Researcher: The target is a DUF2835 domain-containing protein from Gammaproteobacteria, and the binder is a nanobody.

Target sequence: MSSGQSFLIVDISISAEELIKLYRGSANQVRATARDGRVVRFPARILQPFVTRSGVQGSFRIIFDGHHKFQKIERL

Starting nanobody: QLQLVESGGGLVQAGGSMRLSCAASGSISYALIGWHRQAPGKQRELVAAIFFGATKYDDSVKGRFTISRDNTKNTVYLQMNSLKVEDTAVYYCARKEGVFNPENYWGQGTQVTVSS

Predicted starting complex, target first:
Amino acid sequence: MSSGQSFLIVDISISAEELIKLYRGSANQVRATARDGRVVRFPARILQPFVTRSGVQGSFRIIFDGHHKFQKIERL
Amino acid sequence: QLQLVESGGGLVQAGGSMRLSCAASGSISYALIGWHRQAPGKQRELVAAIFFGATKYDDSVKGRFTISRDNTKNTVYLQMNSLKVEDTAVYYCARKEGVFNPENYWGQGTQVTVSS
């Protein structure tokens, strides 16, 4: 972890039925509680590479820069 | 380039049935696909959507319309039963490239006219 970067680990479980609700397009953020208890919000589009027939399932590391801007998401 | 072609529209008596088809030029296996309709003087509205095994219906069509897909034919269907005059509209097929993408690819539309 370089100086000025931080990260959170979130466990995501969004079913295909929950994803289809986005078709009308009003909710474009994901709200999650990180394992350390902090609540995070991030653009739902960040999860697009991880979408399957099961929706989005897994644990993810979300990396922010020194200005708290989203930098990267990776599957654990 | 993805193309969507609707078919199956026409004139039908109230109480009747009709099936619309939306043929895609490419795979629909991971696509979020919806049927929309636009009546004269109104905004285009979602009627039904399908994503893998999940479906969503507008309240006005629940129990009367069924959306389904055949991935081997790259086709989505809308079975419309117990049709009412208020179902009269141009019906459009739409596909999202990714489930979180705000943009849709649209077909050309097919007219459905329900007579009393």

Where do they meet?

Modeller: The site spans target helical residues around Ala16 to Tyr23 and Ala44 to Gln48, plus adjoining loops. Numbering is sequential along each chain. All structures and outcomes here are computed predictions, not measurements. Each design is compared with the baseline, the best so far.

Researcher: What do the binder substitutions Lys56→Arg and Asn101→Asp do?

Modeller: Lys56 in CDR2 rests against target Ile20, while Asn101 in CDR3 has no lasting contact. Predicted stability is essentially unchanged, so neither is kept. Arg56 hydrogen-bonds to the target's Lys21 backbone, but repulsion from target Arg24 may offset that.

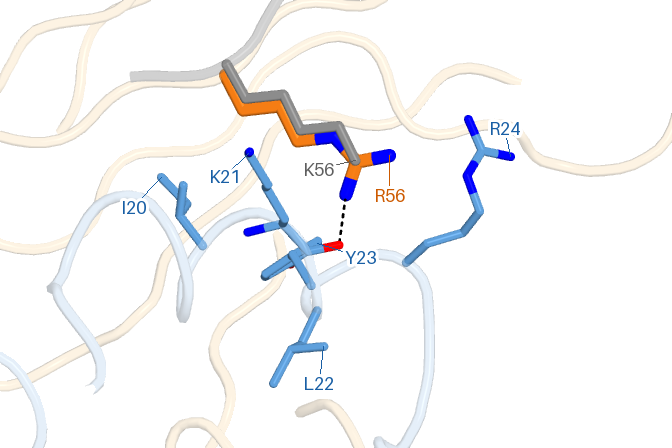
Lys56→Arg near target Ile20, Lys21 and Arg24, with the old side chain gray, the new orange and the target blue. In every panel, a dashed line is a polar contact in that particular model; the text goes by what most predictions agree on, which may be fewer bonds.

Researcher: And Phe51→Ile, Phe52→His and Lys56→Arg?

Modeller: In CDR2, Phe51 contacts target Ala16, Leu19, Ile20 and Val51; Phe52 meets target Thr52 and Arg53, and Lys56 target Ile20. The design is predicted to destabilize the complex. No reliable arrangement emerges, perhaps because isoleucine covers Phe51's hydrophobic patch less fully.

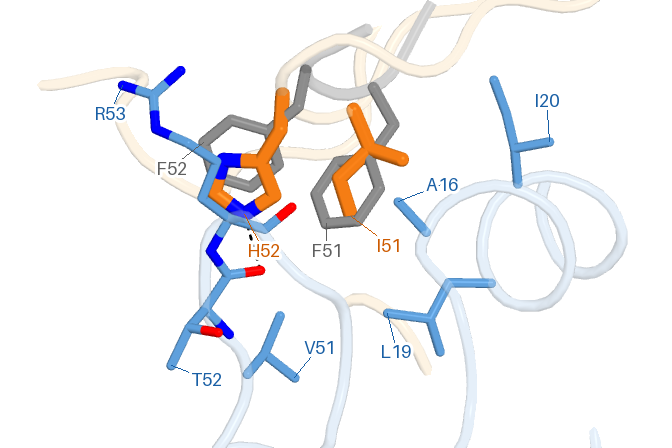
Phe51→Ile and Phe52→His near target Leu19, Ile20 and Arg53.

Researcher: What about Ile50→Pro, Phe51→Leu and Ala94→Ser?

Modeller: Phe51 covers that patch, Ile50 grazes target Ile20, and Ala94 grazes target Tyr23. Together the substitutions are predicted to destabilize the complex greatly. The binder's placement is uncertain; proline, lacking a backbone hydrogen-bond donor, may distort CDR2.

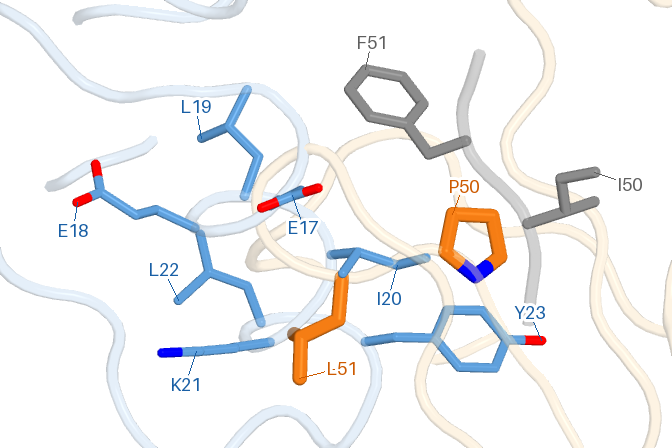
Phe51→Leu and Ile50→Pro, overlaid on the baseline pose, near target Leu19 and Ile20.

Researcher: How do Ala49→Val, Phe51→Asn and Asn104→Asp fare?

Modeller: Ala49 sits against target Ile20 and Tyr23, beside Phe51's patch, and Asn104 skims target Tyr23. A large destabilization is predicted, with no dependable structure. Polar asparagine plausibly suits the nonpolar patch poorly, though its effect is not isolated.

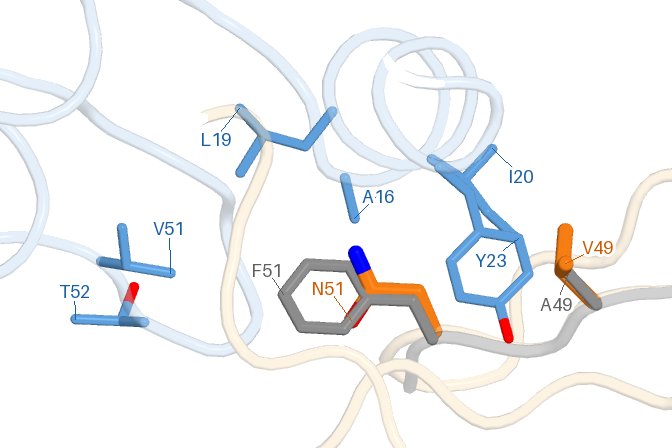
Phe51→Asn and Ala49→Val, overlaid on the baseline pose, near target Leu19, Ile20 and Tyr23.

Researcher: What happens with Phe52→Leu and Val99→Asn?

Modeller: Phe52 lies on target Thr52 and Arg53. Val99 in CDR3 touches target Leu19 and Val51, and its backbone hydrogen-bonds to target Gln48. The pair is predicted to destabilize the complex severely. New contacts are unresolved, but burying asparagine's amide among hydrophobic groups could be costly.

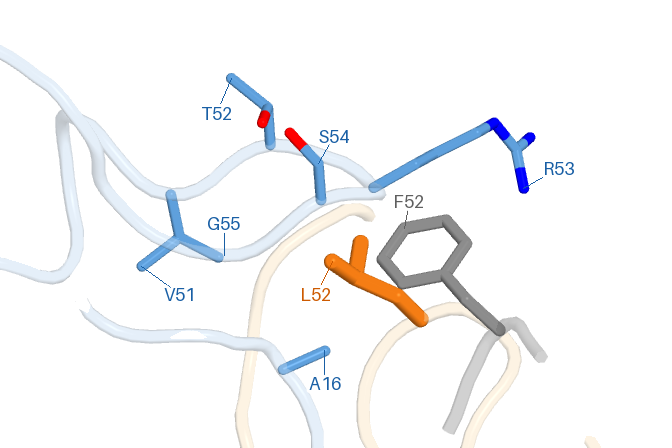
Phe52→Leu near target Thr52 and Arg53.

Researcher: And Gly34→Lys, Phe51→Met and Phe52→His?

Modeller: Gly34 in CDR1 hydrogen-bonds through its backbone to target Tyr23, while the phenylalanines cover the hydrophobic patch and neighboring loop. This is predicted to destabilize the complex strongly. The binder has no clear placement; lysine may need room that glycine does not.

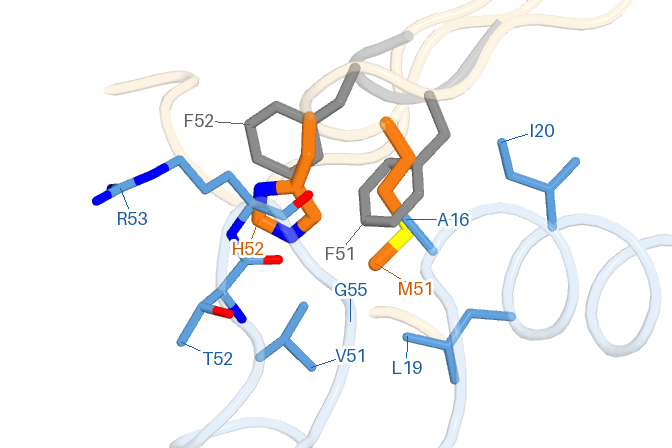
Phe51→Met and Phe52→His near target Leu19, Ile20 and Thr52.

Researcher: What of Thr55→Gln, Val99→Tyr and Phe100→Ile?

Modeller: Thr55 brushes target Ile20. Val99 and Phe100 share target Leu19 and Val51, and Phe100 also reaches target Leu22, Ala44, Arg45, Leu47 and Gln48. The prediction is a greatly destabilized complex of uncertain geometry. Reversing the small and large side chains probably spoils CDR3's fit between the helices.

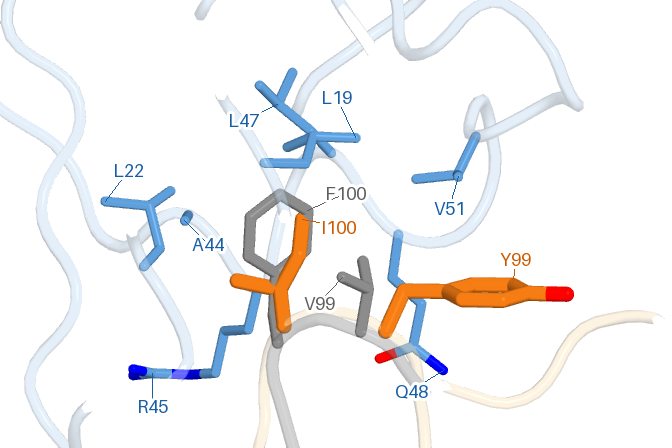
Phe100→Ile and Val99→Tyr near target Leu19, Leu22 and Leu47.

Researcher: What do Tyr30→Asn and Ile33→Met do?

Modeller: Both are in CDR1, where Tyr30 has no persistent contact and Ile33 just reaches target Tyr23. The design is predicted to stabilize the complex and becomes the baseline. Neither new residue adds contacts. Elsewhere, binder Pro102 meets target Ser26, Gly34 loses its bond to target Tyr23, and Phe100 leaves target Val51. These shifts do not clearly explain the gain.

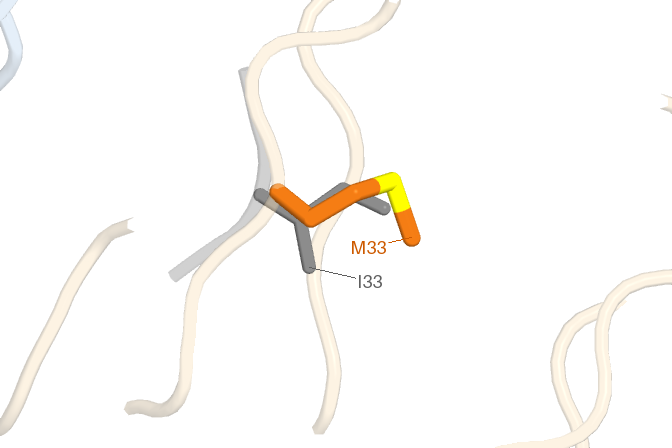
Ile33→Met, with no target residue close enough to draw.

Researcher: How about Phe51→Met, Lys96→Trp and Asn104→Phe?

Modeller: Phe51 occupies its patch. In CDR3, Lys96 lies against target Tyr23 and hydrogen-bonds to its backbone, and Asn104 also bonds to that tyrosine. The combination is predicted to destabilize the complex sharply. No trustworthy pose results; losing Phe51's ring or lysine's amine may contribute.

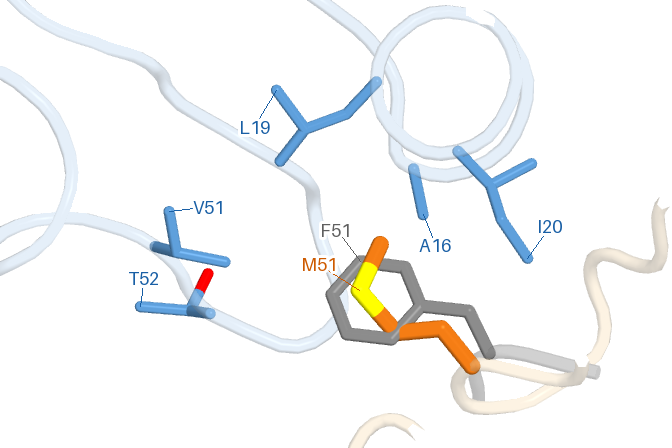
Phe51→Met near target Ala16, Leu19, Ile20 and Val51.

Researcher: And Gly34→Tyr, Ile50→Trp and Thr55→Phe?

Modeller: Gly34 lightly touches target Tyr23, and the other two skim target Ile20. Major destabilization is predicted, leaving the docking unclear. Three bulky aromatics may crowd the interface or disturb the nanobody's fold.

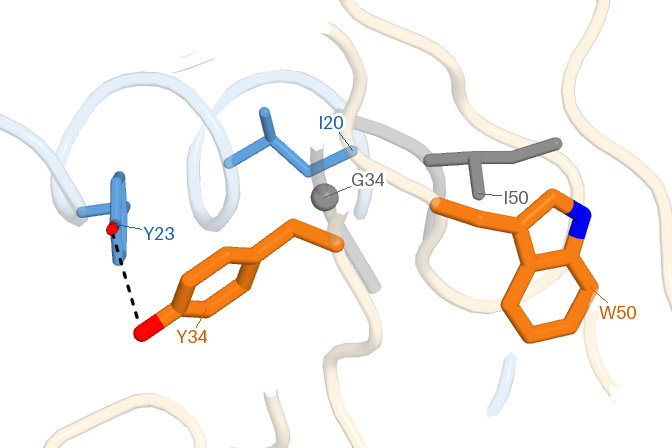
Gly34→Tyr and Ile50→Trp near target Ile20 and Tyr23.

Researcher: What about Ile50→Thr, Thr55→Glu and Phe100→Pro?

Modeller: The first two graze target Ile20, while Phe100 sits between the helices, its backbone bonded to target Gln48. These are predicted to destabilize the complex greatly. The structure is uncertain, but proline removes both the ring and the backbone NH, a plausible cause.

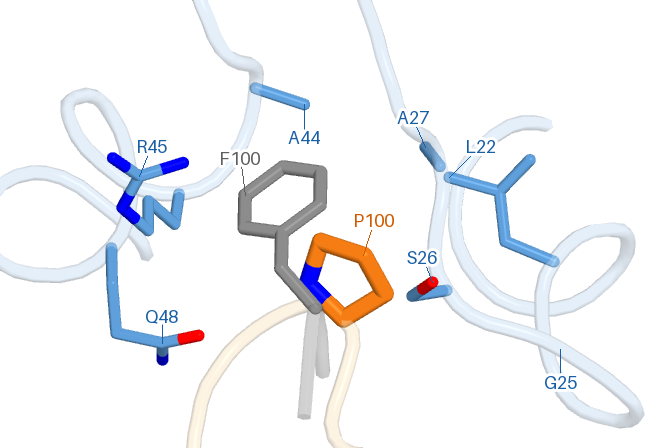
Phe100→Pro, overlaid on the baseline pose, near target Leu22, Ala44 and Gln48.

Researcher: How do Glu97→Arg, Asn101→Asp and Asn104→Phe fare?

Modeller: Of these CDR3 residues, only Asn104 has a steady contact, its hydrogen bond to target Tyr23. The trio is predicted to stabilize the complex and joins the baseline. Asp101 forms a salt bridge with target Arg45, Phe104 lies against target Tyr23, and Arg97 stays unengaged. Binder Lys96 adds bonds to the target's Leu22 and Gly25 backbones, though some packing elsewhere is lost. Charge pairing and aromatic contact may both help, but neither is isolated.

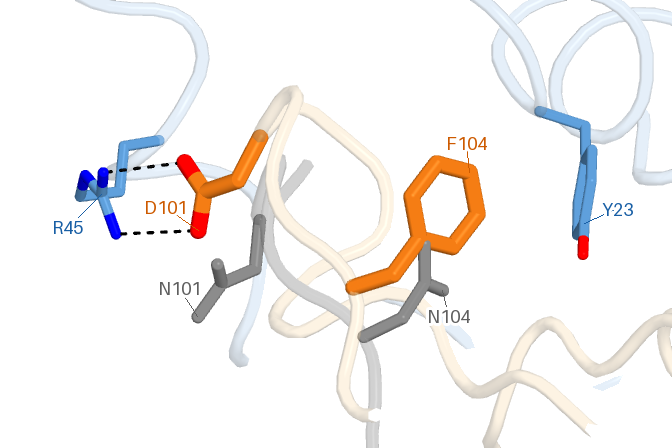
Asn104→Phe and Asn101→Asp near target Tyr23 and Arg45.

Researcher: What does Phe52→Leu do alone?

Modeller: Phe52 still rests on target Thr52 and Arg53. Leucine is predicted to destabilize the complex. It keeps both contacts and adds target Ala16, so the contacts do not explain the result.

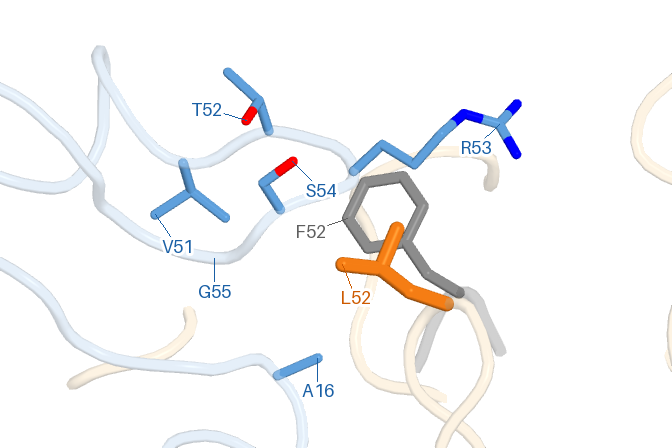
Phe52→Leu near target Ala16, Thr52 and Arg53.

Researcher: And Phe104→Trp?

Modeller: Phe104 leans on target Tyr23. The larger ring is predicted to destabilize the complex. Trp104 keeps that contact, but in the binder's framework, His36 loses its hydrogen bond and packing with the tyrosine, and Leu46 leaves target Arg24. The extra bulk may disrupt this cluster, outweighing contacts gained by binder Ala54 and Phe100.

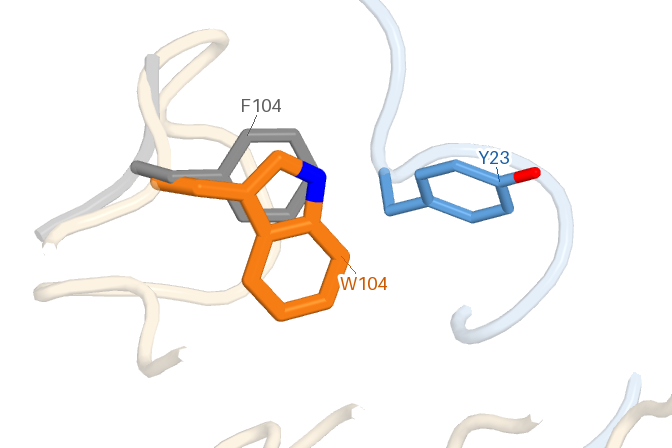
Phe104→Trp near target Tyr23.

Researcher: What about Phe100→Leu?

Modeller: Phe100 now contacts target Leu19, Leu22, Ala44 and Leu47, with a backbone-to-backbone hydrogen bond to target Ala27. Destabilization is predicted. Leu100 trades target Leu22 and Ala27 for Val51 and Gln48, and binder Lys96 loses its bonds to target Leu22 and Gly25. The ring probably spans this hollow better, holding CDR3 near the target loop.

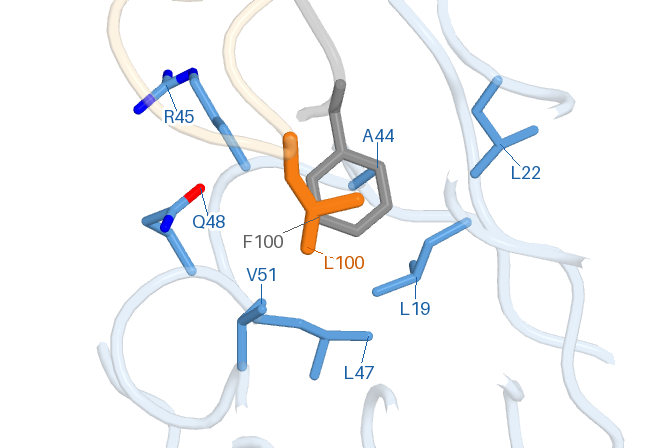
Phe100→Leu near target Leu19, Leu22, Ala44 and Leu47.

Researcher: What happens with Gly34→Tyr, Val99→Trp and Phe100→Ser?

Modeller: Gly34 brushes target Tyr23, Val99 contacts target Leu19 and Gln48, and Phe100 fills the hollow. The design is predicted to destabilize the complex severely. Trp99 takes over part of the hollow, Ser100 touches only target Arg45, and Tyr34 meets target Tyr23, while binder His36, Leu46 and Ala49 lose contacts. The new rings seem unable to replace the original packing.

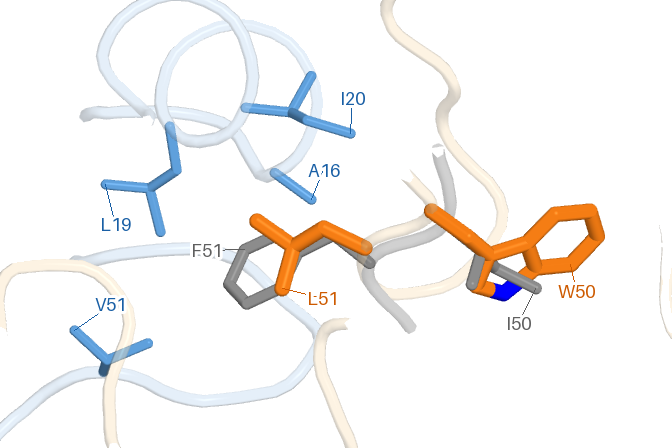
Phe51→Leu and Ile50→Trp near target Ala16, Leu19, Ile20 and Val51.

Researcher: How about Ile50→Trp, Phe51→Leu and Lys96→Leu, on that same baseline?

Modeller: Ile50 grazes target Ile20, Phe51 covers its patch, and Lys96 bonds to the target backbone at Leu22, Tyr23 and Gly25. A greatly destabilized complex is predicted, without a reliable pose. Leucine's side chain cannot donate those hydrogen bonds, which may compound the loss of Phe51's ring.

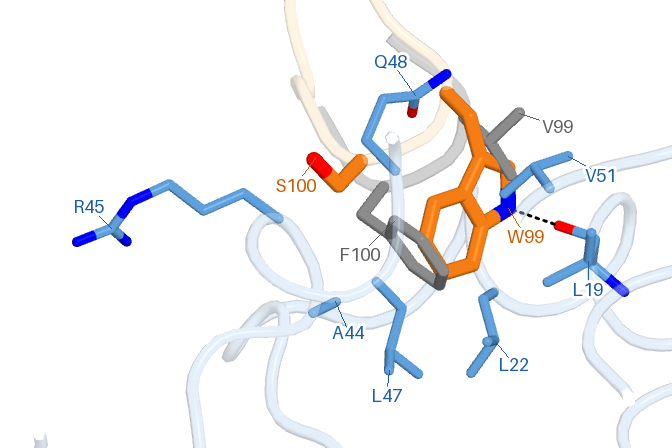
Phe100→Ser and Val99→Trp near target Leu19, Leu22 and Arg45.

Researcher: And Phe52→Ala?

Modeller: Phe52 contacts target Thr52 and Arg53. Alanine is predicted to stabilize the complex and is carried forward. Ala52 retains target Arg53, binder Asn30 reaches target Thr52, Ala54 regains target Ala16, and Val99 shifts its packing to target Val51. A methyl group may let neighboring loops settle in a way that neither phenylalanine nor leucine allows.

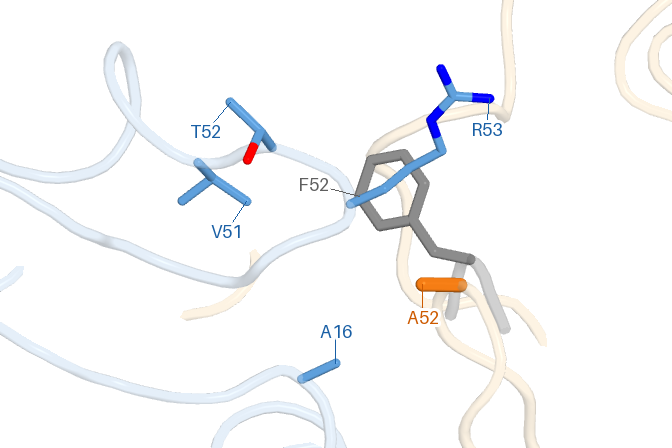
Phe52→Ala near target Ala16, Thr52 and Arg53.

Researcher: What does Lys56→Arg do alone?

Modeller: Lys56 now only skims target Ile20. Predicted stability stays about the same, and so lysine remains. Arg56 lies more fully against that isoleucine, apparently to little effect.

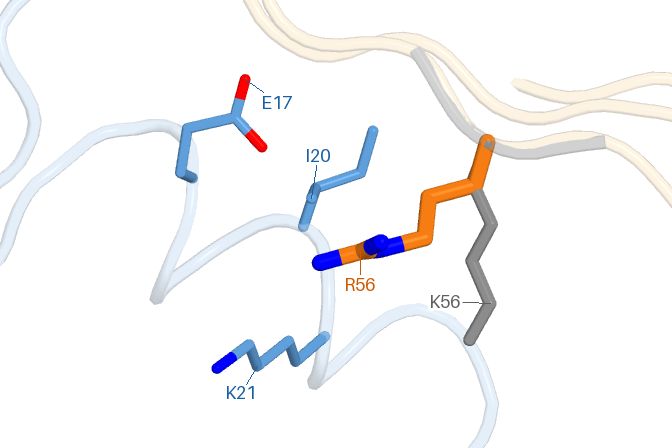
Lys56→Arg near target Glu17, Ile20 and Lys21.

Researcher: Which design is best overall?

Modeller: The one carrying Tyr30→Asn, Ile33→Met, Phe52→Ala, Glu97→Arg, Asn101→Asp and Asn104→Phe. It is predicted to stabilize the complex greatly relative to the start, with a confidently modelled interface.

Final sequence: QLQLVESGGGLVQAGGSMRLSCAASGSISNALMGWHRQAPGKQRELVAAIFAGATKYDDSVKGRFTISRDNTKNTVYLQMNSLKVEDTAVYYCARKRGVFDPEFYWGQGTQVTVSS

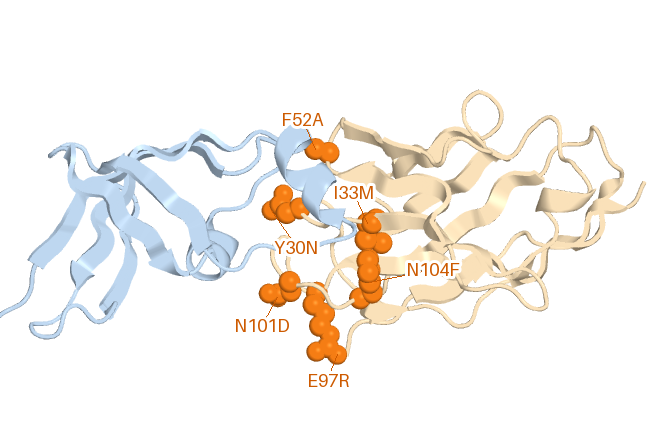
The final complex, target pale blue and binder pale orange, with side chains that differ from the start as orange spheres.

Researcher: What does this target want from a binder?

Modeller: The predictions favor two aromatic anchors: Phe51 on target Ala16, Leu19, Ile20 and Val51, and Phe100 among target Leu19, Leu22, Ala44 and Leu47, with compact Val99 alongside. They favor surrounding target Tyr23 with binder Leu32, His36, Leu46, Ala49 and Phe104, while Lys96 donates hydrogen bonds to the nearby target backbone. Binder position 52 does best with small alanine.

They disfavor leucine at binder positions 52 and 100, and tryptophan at 104. Designs that enlarge Gly34 or replace Ile50, Phe51, Lys96 or Val99 also fare poorly, although that evidence comes only from combined substitutions.